Recognition of a TnpB Accessory Protein by a Nanobody: A Case Study in Substitution

The target is TnpB, the IS66 family insertion sequence element accessory protein from Steroidobacter; the chain shown may be one domain of it. The binder is a nanobody, a single antibody domain that reaches its target mainly through three loops, CDR1, CDR2 and CDR3. Residue numbers count straight along each chain as shown, not by an antibody numbering scheme.

Target, TnpB: MMRPGAEVAVYLCVAPVDGRKQAASLALLVEQSLGRNVFEPALYVFTTRRRDRVRILYWERNGLCLWSKRLEQQQFIWPRSAPGETVTMNGRTLNALLDGFDVFSQGHRELEIRRVG

Starting nanobody: QVQLQESGGGLVQAGGSLRLSCAASGSSVSDNVMTWYRQAPGKQREWVATMASNGMKKYASSVEGRFTLSRDNAKNTVYLQMNSLKPEDTAVYYCNLFRGFRSYWGQGTQVTVSS

Every structure and every binding outcome described here is computed; none has been measured.

In the starting model the nanobody lies across a surface built from target strands (L43, I56, Y58, W59, E60, W67) and neighboring loops (M2 to V8, N37 to A42, R61 and N62). CDR1 places D31 in a salt bridge with target R61, and V33 against the same residue. In CDR2, A52 rests on W59, S53 hydrogen-bonds with R61, and T50, M56 and K58 gather around F39. CDR3 supplies the greasy contacts: F98 lies on V8 and P41, while F101 reaches M2, P4, L43 and Y58 and pairs backbone to backbone with G5. Framework residues Y37 and W47 lean on E40 and its neighbors. Each trial below changes one or two binder residues of the parent, the best design so far, which at first is the starting nanobody.

1. Trial 1. The D31S, S103N mutant should bind the target far less avidly than the parent, which stays in place. In the parent, D31 in CDR1 forms a salt bridge with target R61, whereas S103 in CDR3 only grazes V8 and P41. The model finds no trustworthy placement for the double mutant, so there are no new contacts to read. Serine carries no charge to answer R61, which may matter here, but the trial does not separate the two substitutions.

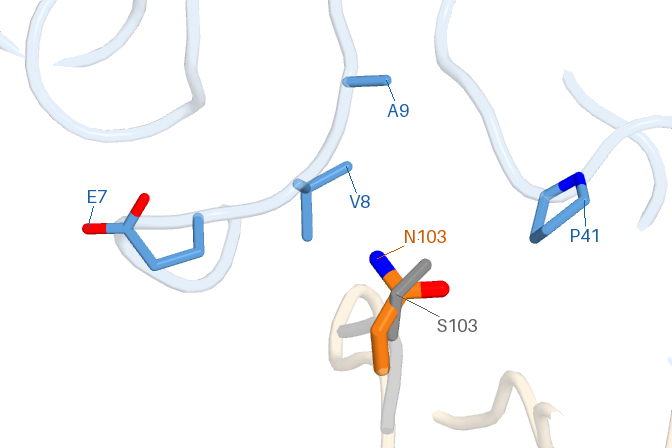
Close-up of S103N, with the old side chain in gray, the new one in orange and target residues E7, V8, A9 and P41 in blue. Each close-up shows one of several predicted models, with close polar atoms joined by dashes; the discussion ignores those that don't recur across predictions.

2. Trial 2. The outcome of A52D is a large gain in predicted binding to the target, and the mutant becomes the parent. Position 52 is in CDR2, facing target W59. Alanine merely touches that residue; aspartate hydrogen-bonds to it. Elsewhere, F101 adds a contact with I56, and N54 lets go of N62. A plausible reason is that a small polar side chain can use the hydrogen-bonding groups at this spot, where alanine's methyl cannot.

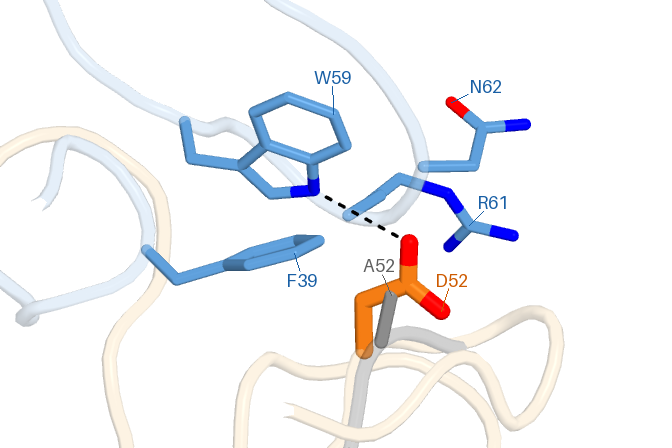
Close-up of A52D beside target residues F39, W59, R61 and N62.

3. Trial 3. The F98L, R99L variant is dropped: it is predicted to bind the target far worse, and the parent stands. Both residues are in CDR3. F98 lies against target V8, P41 and Y58; R99 touches R61, a neighbor of like charge. No reliable pose emerges for the mutant. Removing R99's charge should, if anything, ease repulsion, so the lost aromatic ring of F98 is the likelier cost, though the pairing leaves this unproven.

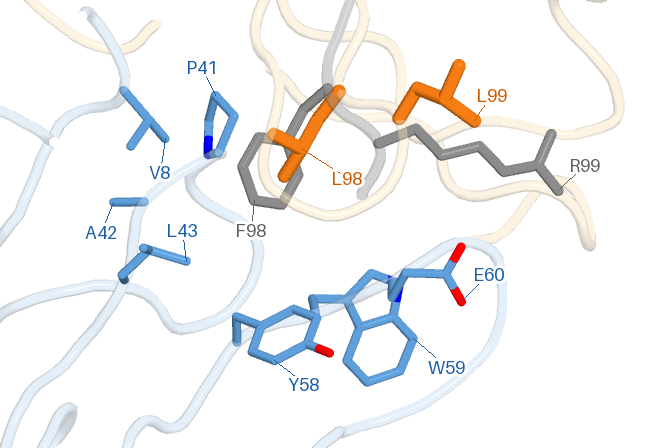
Close-up of F98L and R99L, with target residues V8, P41, A42, L43, Y58, W59 and E60.

4. Trial 4. If R102Y is made, the binder is predicted to bind the target worse, so the parent is kept. R102, in CDR3, sits on target G5. Tyrosine keeps that contact and adds a hydrogen bond from its side chain to the backbone of R3. On paper this looks like an improvement, and the contacts do not explain the loss.

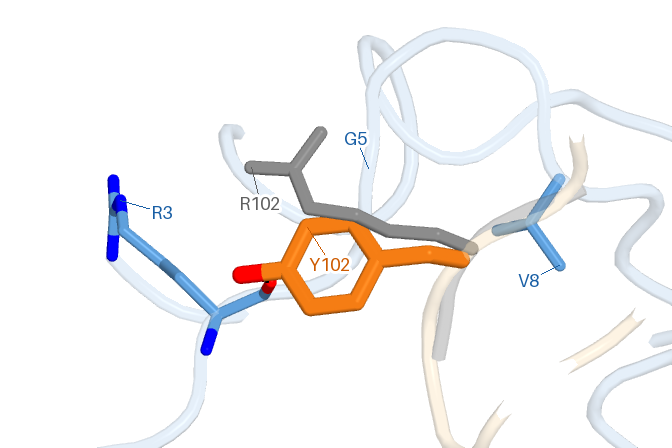
Close-up of R102Y near target residues R3, G5 and V8.

5. Trial 5. V33L, F101M: the predicted call is better, and this pair is carried forward as the parent. In CDR1, V33 rests on target R61, while L33 turns to P41 and W59. In CDR3, F101 covers M2, R3, P4, L43, I56, Y58 and W67; M101 keeps P4, L43, Y58 and W67, along with the backbone pairing to G5. D52 now packs against W59 instead of hydrogen-bonding to it, and F98 gains A42. Leucine's larger hydrophobic surface probably suits its new nonpolar neighbors, but the share owed to each substitution is unknown.

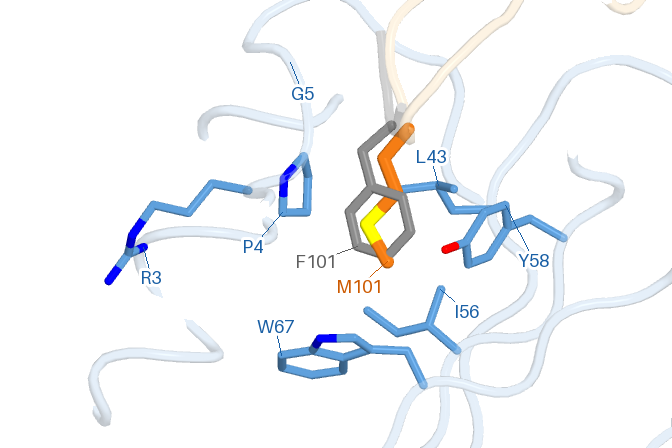
Close-up of F101M among target residues R3, P4, G5, L43, I56, Y58 and W67.

6. Trial 6. Let's talk about S53E, F98H. Together they hurt predicted binding to the target badly, and the parent is retained. S53 in CDR2 pairs with target R61 through its backbone and also hydrogen-bonds to that residue's backbone through its side chain. F98 in CDR3 covers V8, P41, A42 and Y58. The mutant has no dependable pose. Histidine is more polar than phenylalanine and so probably a poorer match for this largely nonpolar patch; what S53E contributes cannot be told.

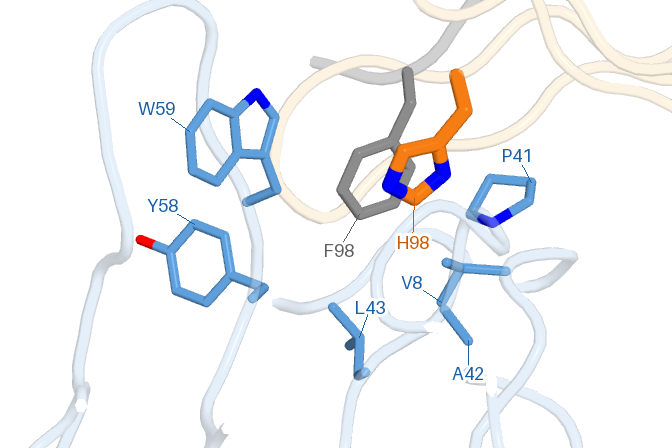
Close-up of F98H, with target residues V8, P41, A42, L43, Y58 and W59.

7. Trial 7. The M101S mutant should bind the target less avidly than the parent, which remains unchanged. M101, in CDR3, fills a hydrophobic area formed by target P4, L43, Y58 and W67. S101 retains the backbone pairing with G5 but its side chain meets only M1 and L43. With a single substitution, the comparison is clean: serine is probably too small and too polar to replace methionine's nonpolar contacts.

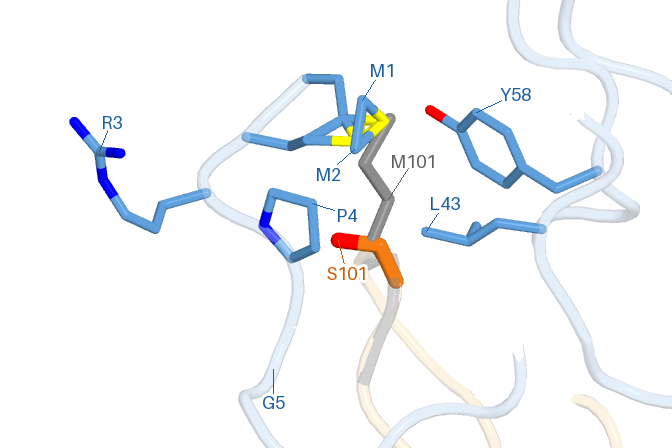
Close-up of M101S, with target residues M1, M2, R3, P4, G5, L43 and Y58.

8. Trial 8. The outcome of G100V is a predicted loss of binding to the target, so the parent holds. G100 in CDR3 hydrogen-bonds to target E60 through its backbone. Valine preserves that bond and adds a contact with M2, while D52 regains its hydrogen bond to W59. Nothing is lost from the interface as modelled, and the contacts therefore give no account of the poorer result.

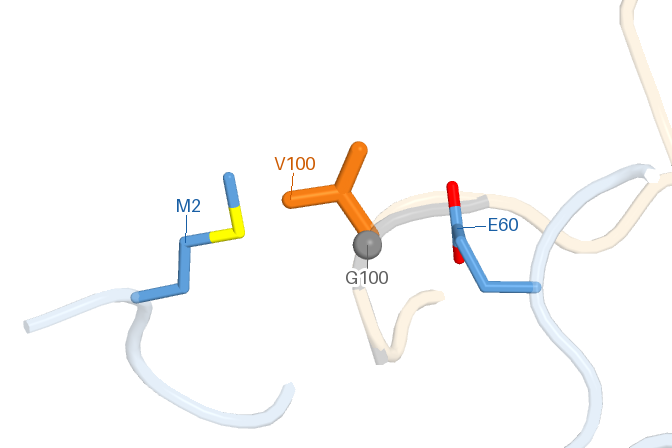
Close-up of G100V beside target residues M2 and E60.

9. Trial 9. The D52F, M101Y variant is another drop: it is predicted to bind the target far worse, and the parent is unchanged. F52 in CDR2 still lies on target W59 and adds F39. Y101 in CDR3 touches M2, R3, L43 and Y58 but gives up P4 and W67. Around them, L33 exchanges P41 for R61, S103 gains V8, T50 loses F39, and S53 loses its backbone pairing with R61. Two bulky aromatic side chains probably disturb the neighboring fit, but which one does more harm is not resolved.

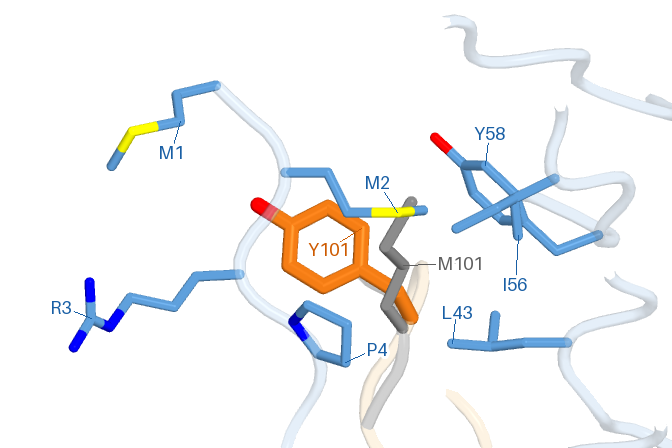
Close-up of M101Y, with target residues M1, M2, R3, P4, L43, I56 and Y58.

10. Trial 10. If T50S, F98Y is made, the binder is predicted to bind the target worse; the parent stays. S50 in CDR2 reproduces T50's contacts with target F39, including the hydrogen bond to its backbone. Y98 in CDR3 keeps V8, P41 and A42 and hydrogen-bonds to the backbone of A42, but loses Y58. Y37 also loses a hydrogen bond to E40. Tyrosine's added polarity may be a poor bargain in this mostly nonpolar patch, although T50S is not excluded as a cause.

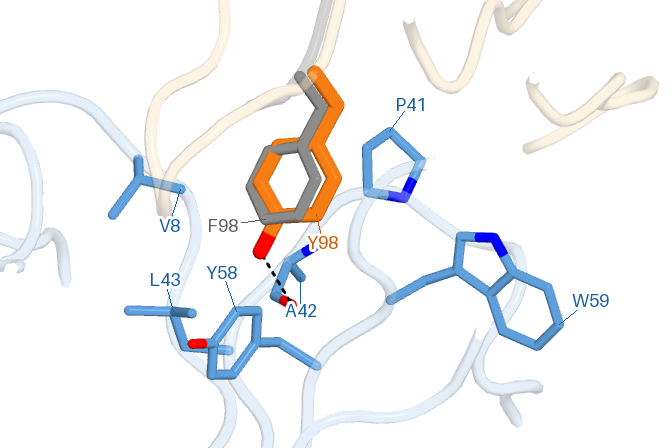
Close-up of F98Y, with target residues V8, P41, A42, L43, Y58 and W59.

11. Trial 11. D31W, L33K: the predicted call is far worse, and the parent is kept. Both positions are in CDR1. W31 maintains the backbone hydrogen bond to target R61 seen with D31. K33 still touches P41 and W59, adds F39, and hydrogen-bonds to the backbones of F39, E40 and W59. Meanwhile Y37 leaves E40, T50 loses its hydrogen bond to F39, and D52 leaves W59. Placing lysine's charge among nonpolar groups is a likely cost, though D31W may share the blame.

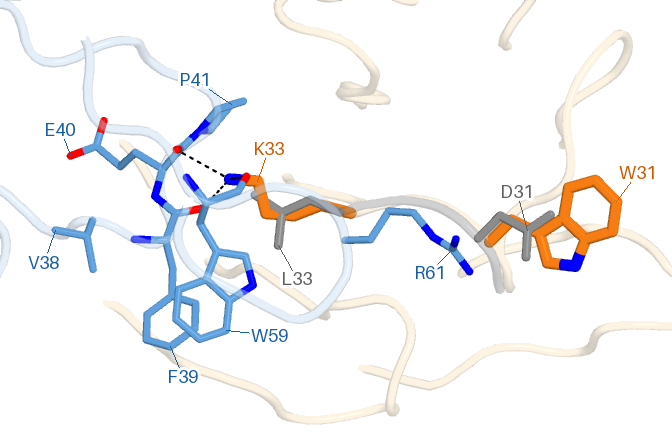
Close-up of L33K and D31W, with target residues V38, F39, E40, P41, W59 and R61.

12. Trial 12. Let's talk about K58Y, M101G. The pair hurts predicted binding to the target, and the parent continues. K58 in CDR2 touches target N37 and F39; Y58 keeps only F39. In CDR3, G101 retains the backbone pairing with G5 but has no side chain to reach P4, L43, Y58 or W67. L33 loses P41, Y37 loses E40, and T50 loses its hydrogen bond to F39, while D52 gains N62. The missing nonpolar side chain at 101 is a reasonable suspect, but K58Y is not cleared.

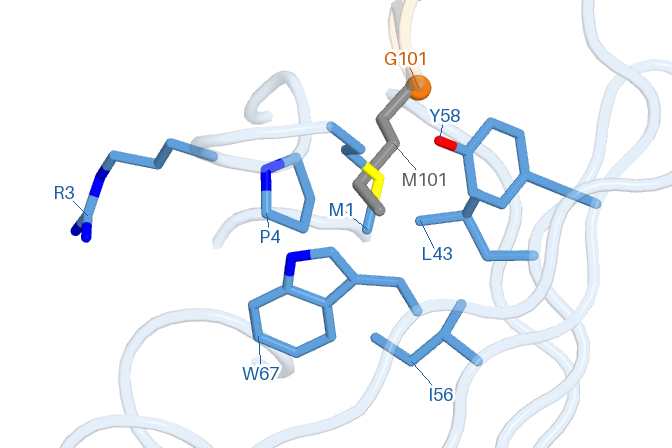
Close-up of M101G, with target residues M1, R3, P4, L43, I56, Y58 and W67.

13. Trial 13. The L33Y, G100D mutant should bind the target more avidly than the parent, and it takes over that role. In CDR1, L33 packs on target P41 and W59; Y33 keeps both, adds F39, and hydrogen-bonds to W59 and to the backbone of F39. In CDR3, D100 keeps the backbone hydrogen bond to E60 and touches M2, despite a like charge nearby. D52 and N54 now meet N62, and F98 reaches W59, while T50 releases F39 and D52 releases W59. Tyrosine's blend of aromatic surface and polar hydroxyl probably suits this mixed site, but the gain belongs to the pair.

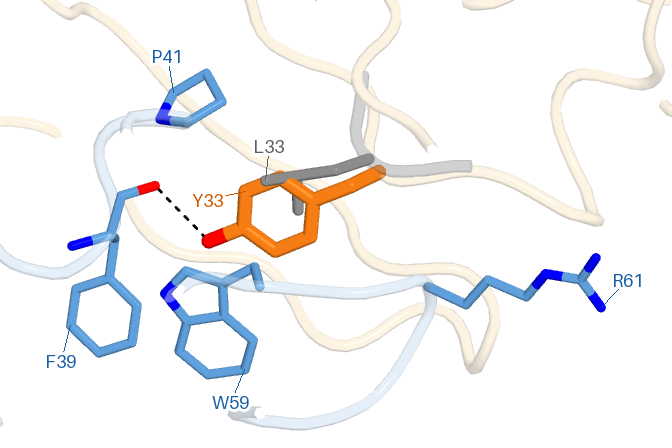
Close-up of L33Y, with target residues F39, P41, W59 and R61.

14. Trial 14. The outcome of S53R is a large predicted loss of binding to the target, leaving the parent as it was. S53 in CDR2 pairs with target R61 through its backbone, and its side chain hydrogen-bonds to the backbones of R61 and N62. With arginine, the model offers no pose worth trusting. This substitution stands alone, so the loss is its own; a long side chain probably cannot fit where small serine does.

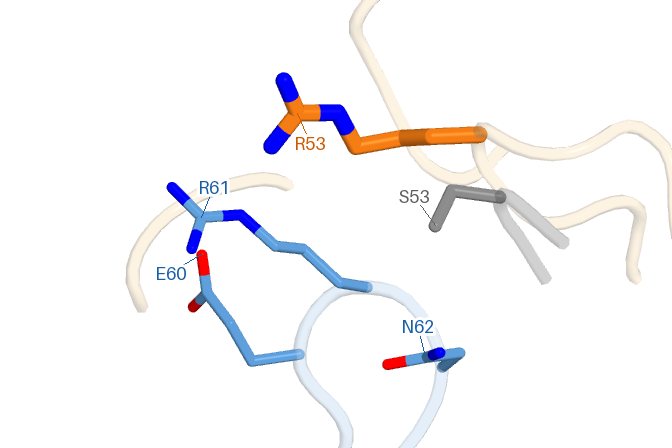
Close-up of S53R beside target residues E60, R61 and N62.

15. Trial 15. The N54E, F98T variant is not kept: it is predicted to bind the target far worse than the parent. N54 in CDR2 touches target N62. F98 in CDR3 covers V8, P41, A42 and W59. Once more the mutant's placement is too uncertain to interpret. Threonine is smaller, more polar and not aromatic, so it probably cannot cover the same patch, but N54E is changed at the same time.

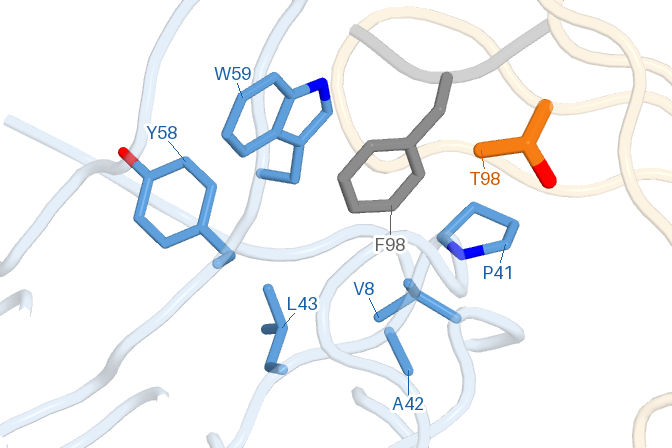
Close-up of F98T, with target residues V8, P41, A42, L43, Y58 and W59.

16. Trial 16. If K58L, R102Y is made, the binder is predicted to bind the target far worse, and the parent persists. L58 in CDR2 stays on target F39, and Y102 in CDR3 stays on G5. F98 gains Y58, while Y33 loses F39. These small shifts do not explain so large a drop. R102Y is also unfavorable by itself in trial 4, in an earlier parent, but the share due to K58L remains open.

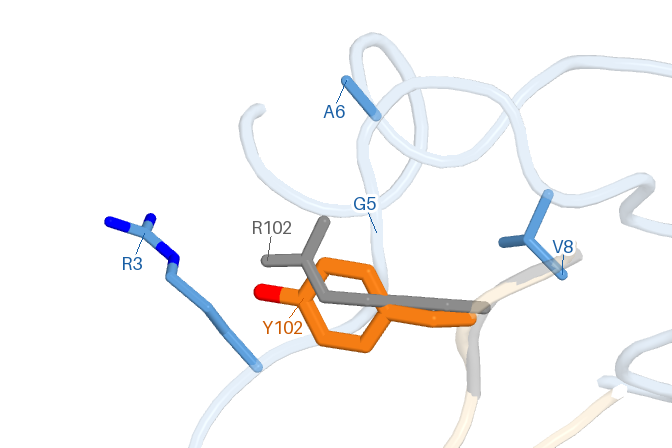
Close-up of R102Y, with target residues R3, G5, A6 and V8.

17. Trial 17. K58Y, M101L: the predicted call is worse, and the parent is retained. Y58 in CDR2 keeps the contact with target F39. In CDR3, M101 touches P4, L43, I56, Y58 and W67, whereas L101 meets M2, P4 and Y58; the backbone pairing with G5 survives. S53 loses its side-chain hydrogen bond to R61's backbone, and F98 loses A42 and W59. Leucine is hydrophobic too, so the difference may lie in shape, but K58Y clouds the reading.

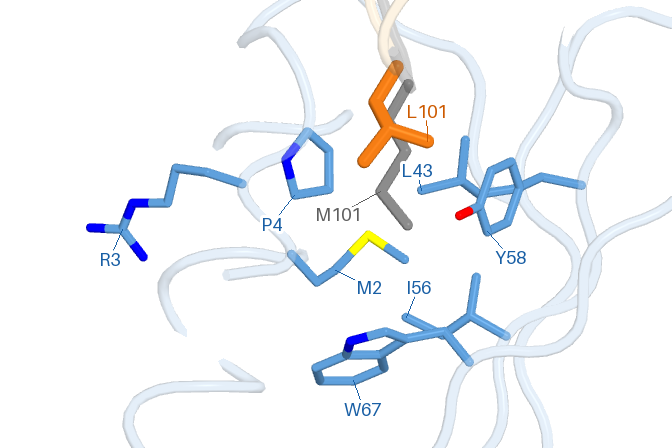
Close-up of M101L, with target residues M2, R3, P4, L43, I56, Y58 and W67.

18. Trial 18. Let's talk about D52S. It doesn't noticeably change predicted binding to the target, and the parent is not replaced. D52 in CDR2 touches target N62; S52 makes only faint contact with R61 and N62. Both side chains are small and polar, which probably explains why they are interchangeable here. A negative charge does not appear to be essential at this position.

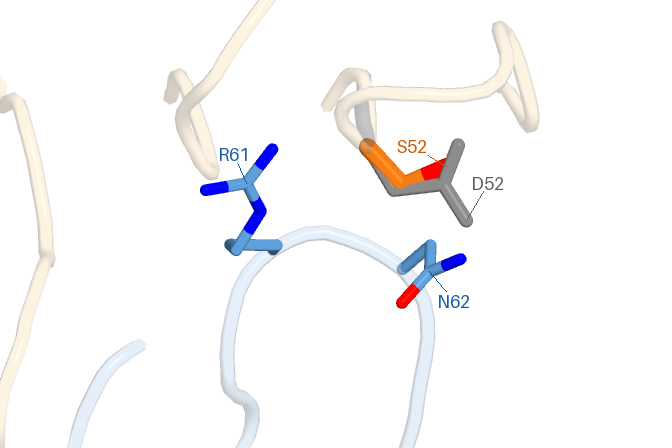
Close-up of D52S beside target residues R61 and N62.

19. Trial 19. The Y33N, R99Y mutant should bind the target far less avidly than the parent, which is kept. In CDR1, Y33 packs on target F39, P41 and W59; N33 has only hydrogen bonds to the backbones of W59 and R61. In CDR3, R99 sits near like-charged R61, and Y99 just brushes E60. T50 gains F39, D52 hydrogen-bonds to W59 and F98 gains Y58, but D52, N54 and the S53 side chain all lose N62. Asparagine lacks tyrosine's aromatic surface, a probable cost that R99Y may add to.

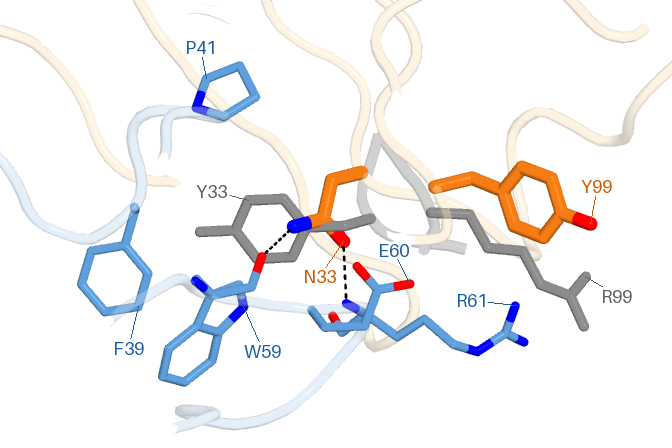
Close-up of Y33N and R99Y, with target residues F39, P41, W59, E60 and R61.

The best design overall is the one from trial 13. It differs from the starting nanobody by V33Y, A52D, G100D and F101M, and is predicted to bind far better.

Final nanobody: QVQLQESGGGLVQAGGSLRLSCAASGSSVSDNYMTWYRQAPGKQREWVATMDSNGMKKYASSVEGRFTLSRDNAKNTVYLQMNSLKPEDTAVYYCNLFRDMRSYWGQGTQVTVSS

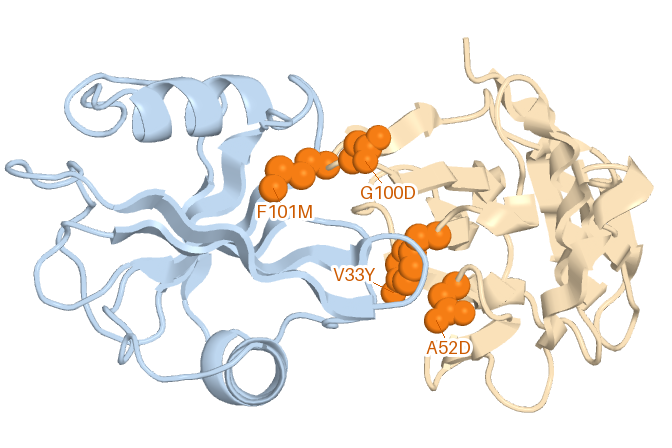
The whole final complex, with the target in pale blue, the binder in pale orange and the side chains that differ from the start shown as orange spheres.

What this target wants from a binder, as far as the predictions show, is a hydrophobic CDR3 framed by precise polar contacts. At 101, they favor methionine, set among P4, L43, I56, Y58 and W67. Serine is worse on its own, and tyrosine, glycine and leucine all appear in losing pairs. At 98, they favor phenylalanine over V8, P41, A42 and W59; leucine, histidine, tyrosine and threonine all fall short, though always with a second change.

At 33, the predictions favor a side chain that can cover F39, P41 and W59, with tyrosine in the best design. Lysine and asparagine belong to pairs that fare far worse, even though both form hydrogen bonds. At 52, a small polar residue is favored: aspartate clearly improves on alanine, and serine matches aspartate. Phenylalanine is best avoided there, with the caution that it is tried only beside M101Y. At 53, small serine is worth keeping for its bonds to R61 and N62; arginine alone is severely unfavorable, and glutamate fails in company.

Some advice rests on outcome more than explanation. R102 is better left alone, since tyrosine costs binding there without any visible loss of contact. At 100, valine is unfavorable, while aspartate is acceptable at least alongside Y33. Changes at 31, 50, 54, 58 and 99 appear only in losing pairs, so the predictions favor caution there rather than a firm rule. The broader lesson is that extra contacts do not guarantee a better binder: several losing substitutions add hydrogen bonds, and what the predictions reward is a side chain whose size and polarity suit its surroundings.